Designing a minibinder against a C-glycoside deglycosidase beta subunit domain protein

The target is a C-glycoside deglycosidase beta subunit domain-containing protein from Thermoproteaceae.

Target sequence: MLPPTVLRQLYVQGSLANTPEGATFKLRNSLAPATVTGMEIAVDGQKVPAEKIYVVVRGEKKPASELASTGYKFNVRDEVTVLLQGVTLSPGAHKIDIKAKTKEWGELSFDVTDTPR

Starting binder sequence: EVLKFKAEVLRIFGEEIIKLELLPDPDRPDVKVWAFYHKIGEGEAELYLMMKYKGKPYLVSAKVKDFDDFLEKVRKIISKITGEDVEIEVIN

Structure prediction before any mutation:
Amino acid sequence: MLPPTVLRQLYVQGSLANTPEGATFKLRNSLAPATVTGMEIAVDGQKVPAEKIYVVVRGEKKPASELASTGYKFNVRDEVTVLLQGVTLSPGAHKIDIKAKTKEWGELSFDVTDTPR
Amino acid sequence: EVLKFKAEVLRIFGEEIIKLELLPDPDRPDVKVWAFYHKIGEGEAELYLMMKYKGKPYLVSAKVKDFDDFLEKVRKIISKITGEDVEIEVIN
């Protein structure tokens, strides 16, 4: 199992933002290719309902729930935006817990602290 | 046979990770390797190796003393998984 210190290399620092649809952040694969089959997100310890989590690629919004059936191939140097629909973050630091299921590497789990821009 | 790796330094959240990525080799399409070196303290570091060999994924971790020990253990792990005694070379 990869430790959180290595996994945090996936997070794009300073990418946390409020948008009209909800809070977003970016992940960029600096590690190894992975086929993502599930995603769970918590903000300040509060789980975001699975139906409110989206992966946005090339402007197309896909529910995280659809990843389980087809998998999302996240290649090295690929960047994705994660949208937490309906989440609005107050000014200041927030803890984001990120968990992803992969076909190749098992379940990857880490947390970051970022401030919404 | 000599496996050639590209090295890259990853620096996020105050951590420094040295990443080795096996360069593509058309003579070895069945081997993919990503290895990570993370210094913990004096004489203490960690190795994480992600490998695909003949389509099968491997994830290995180990304690290492320093970067030279890391390189030797990467060589040993790959040799064990492939069943071939390999050499490794890091190129710029």

All structures and effects on binding described here come from a structure prediction model, and none has been measured in a laboratory.

What happens with glycine in place of Ile17, on the binder's second strand? Predicted binding is much weaker. Isoleucine rests against the target's Gln9, whereas glycine has no side chain and keeps no lasting contact. The binder's Leu10 also lets go of target Gln9, and its Phe13 of target Arg8 and Tyr11, so the side chain at 17 probably helps seat its neighbours. The starting design remains the incumbent, the best so far and the basis for the next round.

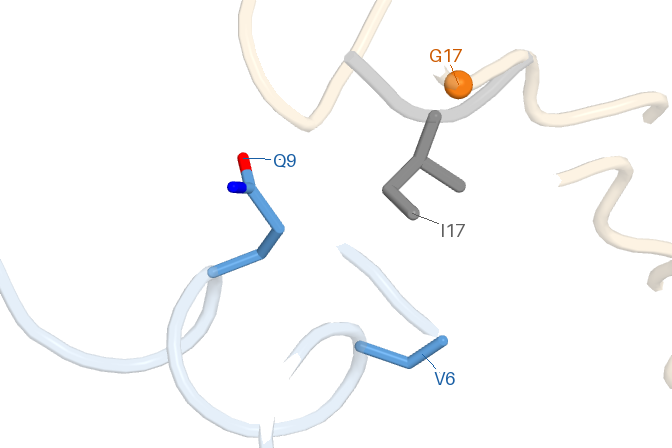
Glycine in place of Ile17 near target Val6 and Gln9, with the old side chain in gray, the new residue in orange and the target's residues in blue. Here and below, any dashes link polar atoms that lie close in one sampled model; the discussion ignores those that don't recur across predictions.

How does the binder fare with tryptophan in place of Arg11, on its first strand? It is predicted to bind much more weakly, and the swap is dropped. Arginine only grazes the target's Gln9, and tryptophan finds no steady partner, although the binder's Ile12 gains contact with target Arg8. These small changes do not explain so large a loss.

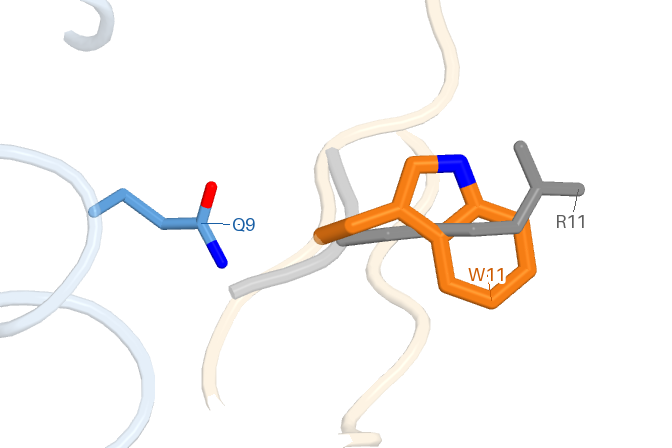
Tryptophan in place of Arg11, with target Gln9.

What about histidine in place of the binder's Ile17? Predicted binding is much weaker, so the incumbent stays. Where isoleucine sits against the target's Gln9, histidine merely brushes Thr5, Val6 and Gln9 on the target's short helix. The binder's Phe13 trades target Arg8 and Tyr11 for Gln9, which binder Leu10 loses. A flat, polar ring seems a poor substitute for a branched hydrocarbon here.

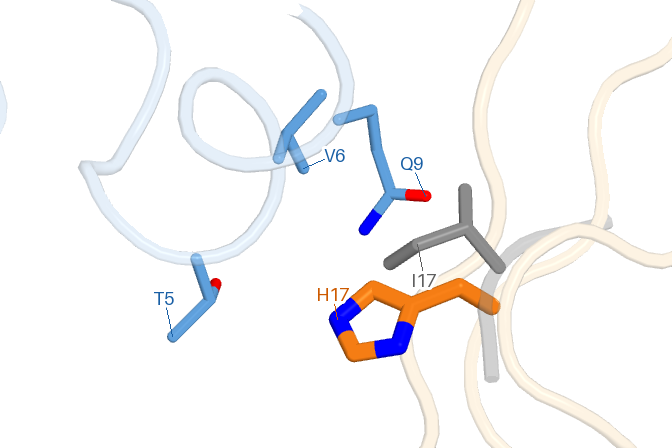
Histidine in place of Ile17, with target Thr5, Val6 and Gln9.

What comes of phenylalanine in place of Leu10 on the binder's first strand, together with aspartate in place of Leu59 on its fifth? The pair makes predicted binding much weaker and is discarded. In the incumbent, Leu10 lies against the target's Gln9 and Ser30, and Leu59 against its Met1 and Leu2. The altered binder cannot be placed reliably, so its contacts are unknown. Extra bulk at 10 or a charge beside greasy target residues could each be responsible.

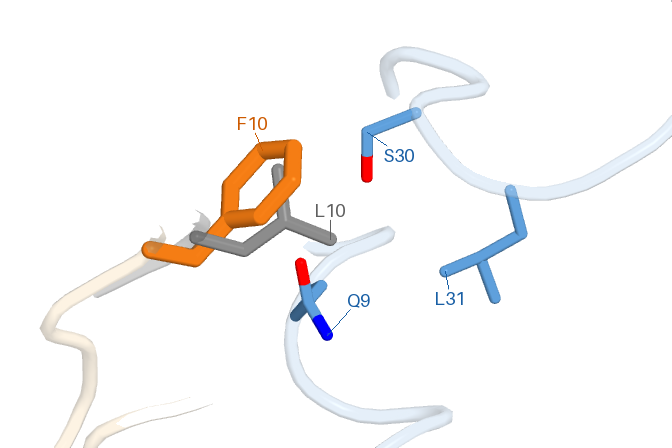
Phenylalanine in place of Leu10, with target Gln9, Ser30 and Leu31.

What does isoleucine in place of Lys52 do on the binder's fourth strand? Predicted binding is stronger, and this design becomes the incumbent. Both side chains lean on the target's Trp105, so the partner is unchanged. The likely difference is chemical: isoleucine offers the indole ring a compact, nonpolar surface, while lysine is flexible and ends in a charge that prefers water.

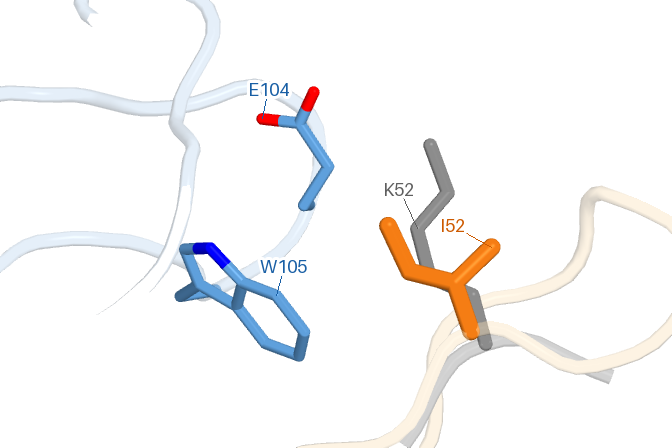
Isoleucine in place of Lys52, with target Glu104 and Trp105.

How does aspartate in place of Phe13 play out, in the loop after the binder's first strand? The model predicts weaker binding, and phenylalanine stays. Its ring touches the target's Arg8, Tyr11, Gln13 and Val112, whereas aspartate only skims Arg8 and Gln13. The binder's Leu10 also loses target Ser30. No salt bridge forms with the nearby arginine, so the new negative charge may sit by a partly nonpolar patch with nothing to compensate for it.

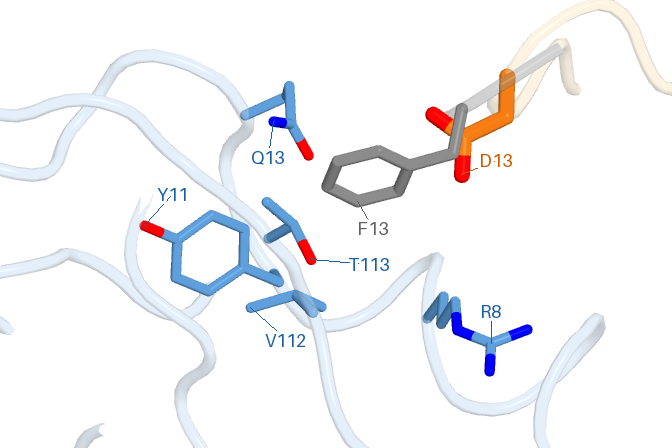
Aspartate in place of Phe13, with target Arg8, Tyr11, Gln13 and Val112.

What follows from asparagine in place of Ile12, on the binder's first strand? This round gives stronger predicted binding, and the swap joins Ile52 in the incumbent. Isoleucine simply rests on the target's Arg8 and Gln9. Asparagine keeps the contact with Gln9 and hydrogen bonds to the backbone of target Arg8 and Tyr11, while the backbone of binder Phe13 gains a hydrogen bond to target Gln13. A small amide appears well suited to the backbone groups exposed where the target's helix ends.

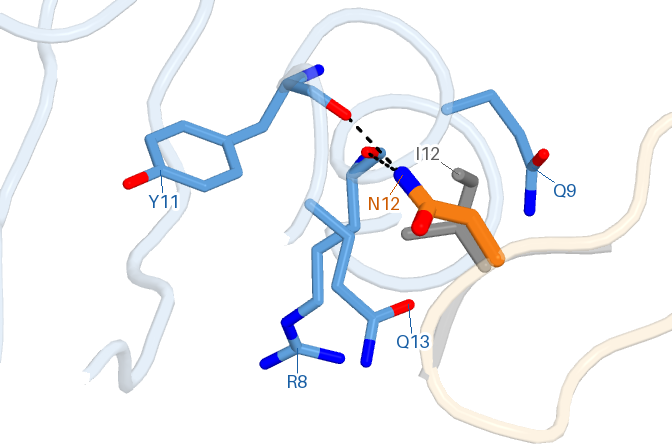
Asparagine in place of Ile12, with target Arg8, Gln9, Tyr11 and Gln13.

And glutamate in place of Met50, on the binder's fourth strand? Predicted binding becomes much weaker, so methionine is retained. It reaches the target's Leu2, Ala32 and Trp105, all nonpolar. Glutamate still meets Leu2 and Trp105 but misses Ala32, and other contacts go too, including binder Tyr48 with target Val6 and binder Leu59 with target Leu2. Taking a carboxylate out of water into this greasy patch is probably costly.

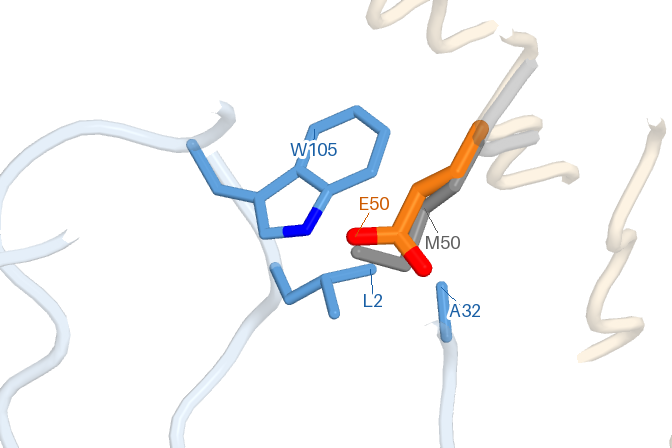
Glutamate in place of Met50, with target Leu2, Ala32 and Trp105.

What is the effect of tyrosine in place of Phe36, on the binder's third strand? Binding is predicted to be weaker, and the incumbent stands. Phenylalanine lies against the target's Leu31. Tyrosine does too, and it also touches target Val6 and hydrogen bonds to the Leu31 backbone. The contacts alone do not account for the loss, though the new bond may fail to repay the cost of stripping water from the hydroxyl.

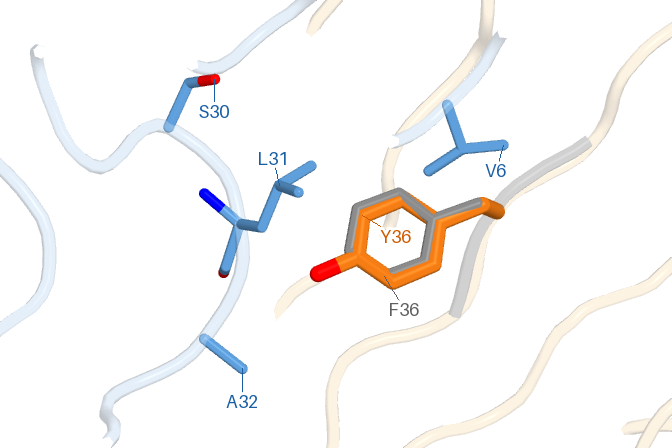
Tyrosine in place of Phe36, with target Val6, Ser30, Leu31 and Ala32.

Where does valine in place of Ile40, further along the binder's third strand, leave the design? Predicted binding is about the same, and the swap is not kept. Neither residue is in steady contact with the target, which is probably why trimming one carbon matters so little.

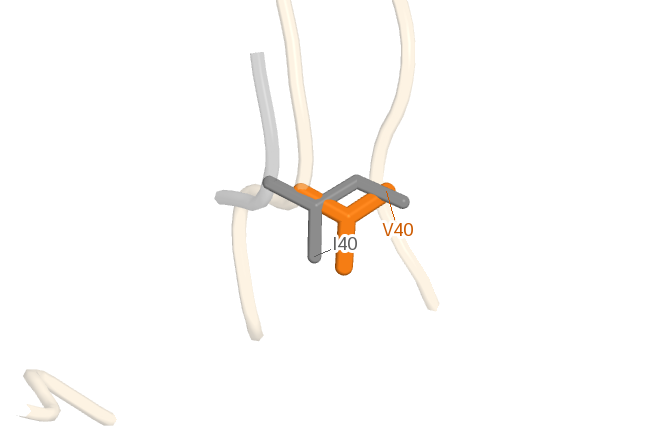
Valine in place of Ile40, with no target residue near enough to be drawn.

What if the binder has serine in place of Arg11 and arginine in place of Ile17? Together they give much weaker predicted binding, and neither is adopted. Serine loses the faint touch on the target's Gln9, and arginine at 17 only grazes that residue. The binder's Lys19 gains a hydrogen bond to target Ser30, but its Leu10 comes away from target Gln9 and Ser30. The blame cannot be divided, although a long, charged residue at 17 plausibly fits poorly, as glycine and histidine seem to.

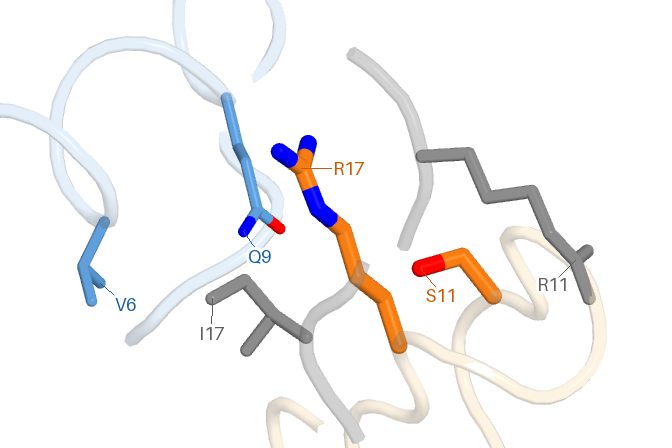
Arginine in place of Ile17 and serine in place of Arg11, with target Val6 and Gln9.

How does the binder respond to lysine in place of Arg11 along with arginine in place of Tyr58, on its fifth strand? Predicted binding is essentially unchanged, so the incumbent carries on. Before and after, position 11 just brushes the target's Gln9 and position 58 its Trp105. Both side chains appear peripheral, and lysine preserves the positive charge at 11.

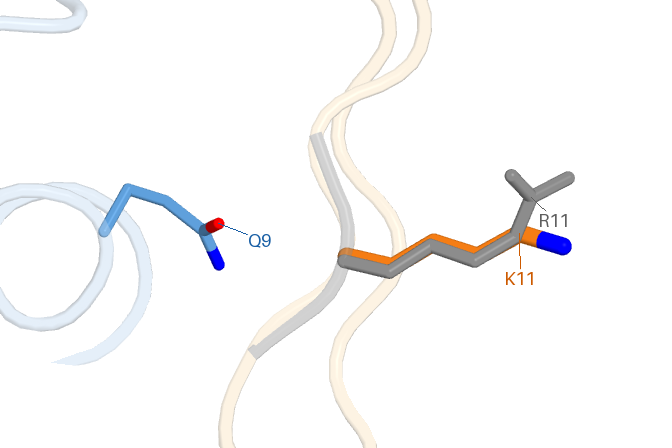
Lysine in place of Arg11, with target Gln9.

What does aspartate in place of Glu21 bring to the binder's second strand? The result is weaker predicted binding, and glutamate is kept. Glutamate forms a salt bridge with the target's Arg77, while aspartate, equally charged but one carbon shorter, holds no steady contact. The binder's Leu10 also loses target Gln9 and Ser30 as its Ile17 picks up target Thr5 and Val6. Reach seems to matter here as well as charge.

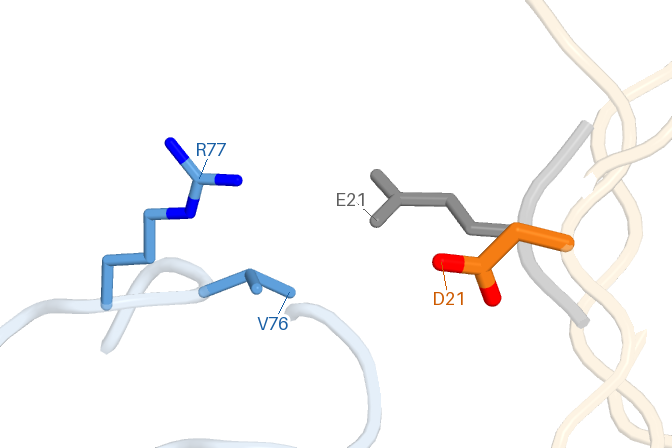
Aspartate in place of Glu21, with target Val76 and Arg77.

What happens with valine in place of Ile17 and, on the binder's fourth strand, asparagine in place of Tyr48? Predicted binding is stronger, and both swaps enter the incumbent. Valine nestles against the target's Thr5, Val6 and Gln9, where isoleucine meets only Gln9. Asparagine keeps tyrosine's contacts with target Leu2 and Pro3 but gives up Val6. Hydrogen bonds involving the backbone now link binder Arg11 and Asn12 to target Gln9, and binder Glu15 forms a salt bridge with target Arg8. Smaller side chains may let the sheet settle closer to the target's helix, but neither swap can be credited alone.

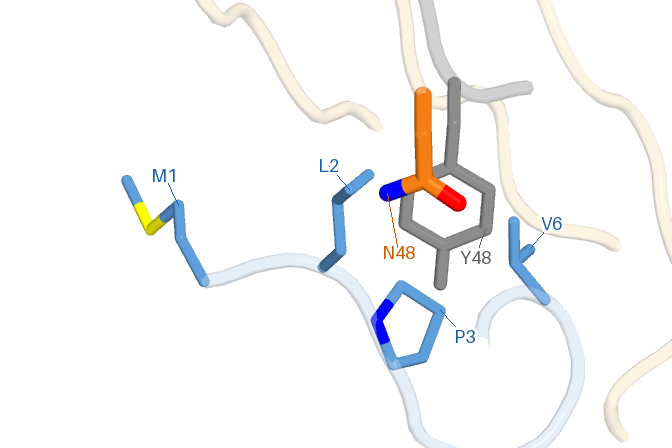
Asparagine in place of Tyr48, with target Met1, Leu2, Pro3 and Val6.

On this new incumbent, how does tyrosine in place of Phe36 fare? Predicted binding is much weaker, and the swap is set aside. Both rings touch the target's Val6 and Leu31, and tyrosine again bonds to the Leu31 backbone. Meanwhile binder Leu10 loses target Gln9 and Ser30, binder Arg11 loses its backbone bond to Gln9, and binder Phe13 gains target Gln9, Ser30 and Leu31. Accommodating the hydroxyl may disturb the seating of the first strand.

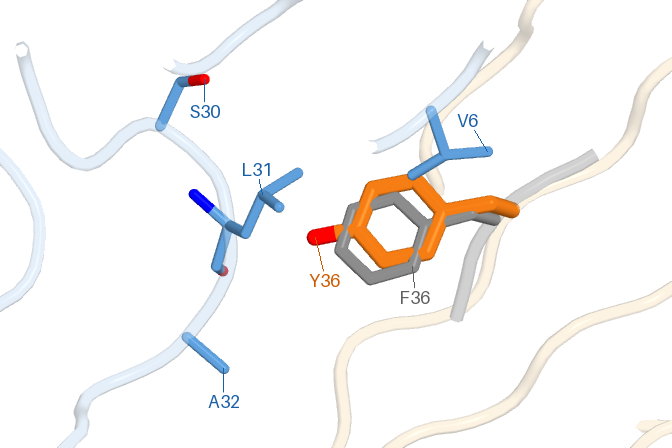
Tyrosine in place of Phe36, beside target Val6, Ser30, Leu31 and Ala32.

What about lysine in place of Glu15, on the binder's second strand? Weaker binding is predicted, so glutamate remains. It lies against the target's Thr5 and pairs with its Arg8, whereas lysine only skims target Gln9. The binder's Leu10 and Arg11 lose their hold on Gln9 as well. Reversing the charge removes the salt bridge and probably turns attraction to the target's arginine into repulsion.

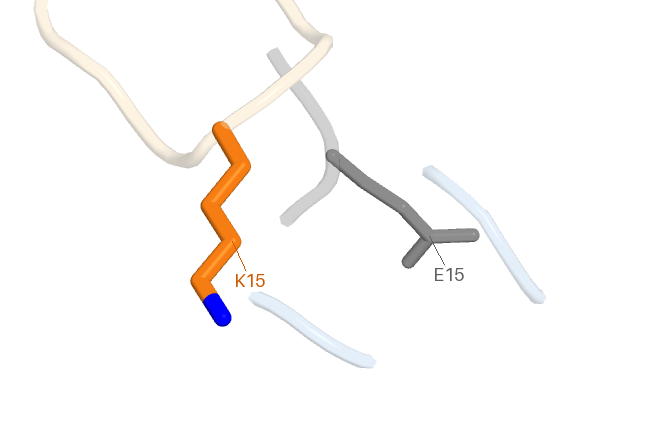
Lysine in place of Glu15, with the old binder laid onto the new pose and no target residue near enough to be drawn.

What comes of asparagine in place of the binder's Phe13? Predicted binding hardly changes, and the incumbent keeps phenylalanine. Of the ring's partners on the target, Arg8, Tyr11, Gln13 and Val112, asparagine retains only Gln13, and the backbone bonds of binder Arg11 and Asn12 with target Gln9 disappear. The contacts do not explain this tolerance. It suggests that the ring is dispensable and that aspartate's trouble lies in its charge, though that swap is made on an earlier incumbent.

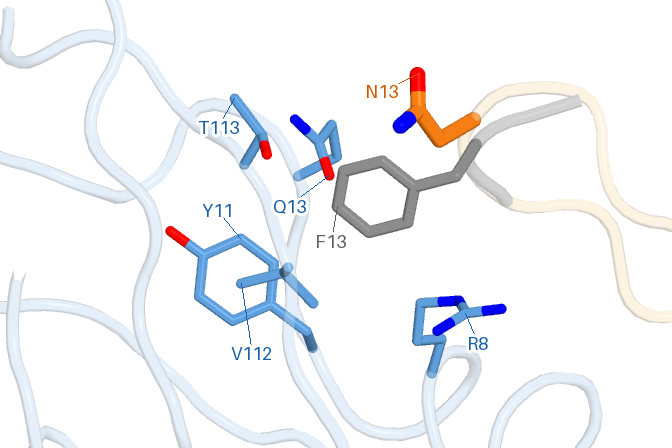
Asparagine in place of Phe13, with target Arg8, Tyr11, Gln13 and Val112.

How does valine in place of Leu59, on the binder's fifth strand, turn out? It makes predicted binding weaker and is not carried forward. Leucine covers the target's Met1 and Leu2, while valine keeps Met1 and exchanges Leu2 for Trp105. Both side chains are nonpolar, so leucine's advantage probably lies in its longer reach.

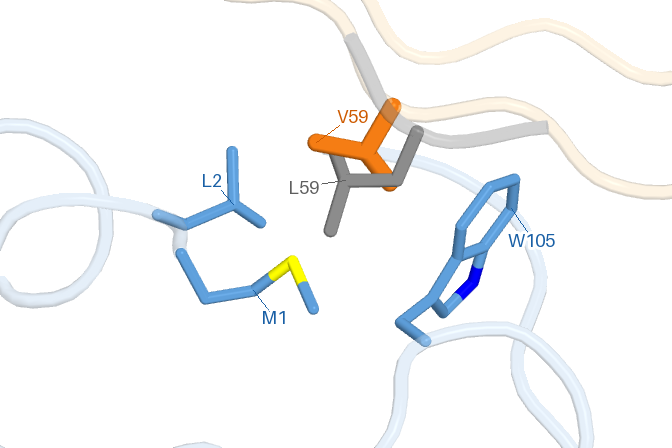
Valine in place of Leu59, with target Met1, Leu2 and Trp105.

The best design overall has asparagine in place of Ile12, valine in place of Ile17, asparagine in place of Tyr48 and isoleucine in place of Lys52. Its predicted binding is much stronger than the starting design's, and its interface is modelled with confidence.

Final binder sequence: EVLKFKAEVLRNFGEEVIKLELLPDPDRPDVKVWAFYHKIGEGEAELNLMMIYKGKPYLVSAKVKDFDDFLEKVRKIISKITGEDVEIEVIN

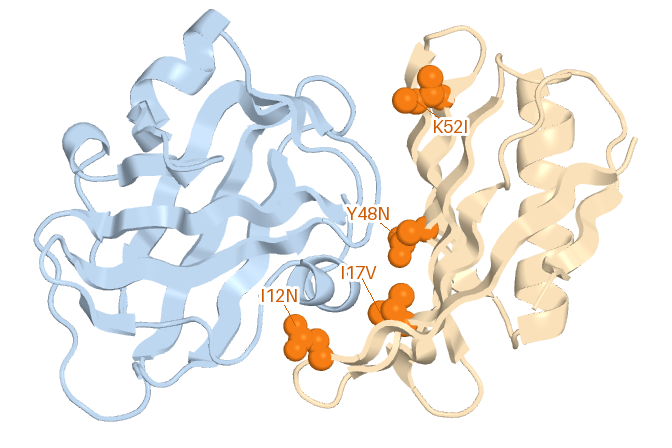
The whole final complex, with the target in pale blue, the binder in pale orange and the side chains that differ from the start as orange spheres.

The predictions favor a binder that covers the target's Met1, Leu2, Ala32 and Trp105 with nonpolar side chains of sufficient length, here Met50, Ile52 and Leu59. Against target Val6 and Leu31 they favor a plain phenyl ring at binder position 36. The binder's Leu10, Lys19, Trp34, His38 and Pro57 also line the interface, though none is tested alone.

Around the target's short helix, the predictions favor a small branched hydrocarbon at binder position 17, with valine succeeding alongside Asn48, and an amide at 12 that can bond to the target's backbone. They also favor glutamates at 15 and 21, within reach of target Arg8 and Arg77 respectively, although the latter bridge is not among the final design's contacts. Position 13 accepts either phenylalanine or asparagine.

The binder changes that the predictions disfavor are a negative charge at 13 or 50, glycine or histidine at 17, tryptophan at 11, a positive charge at 15, shorter side chains at 21 or 59, and tyrosine at 36 despite its added hydrogen bond.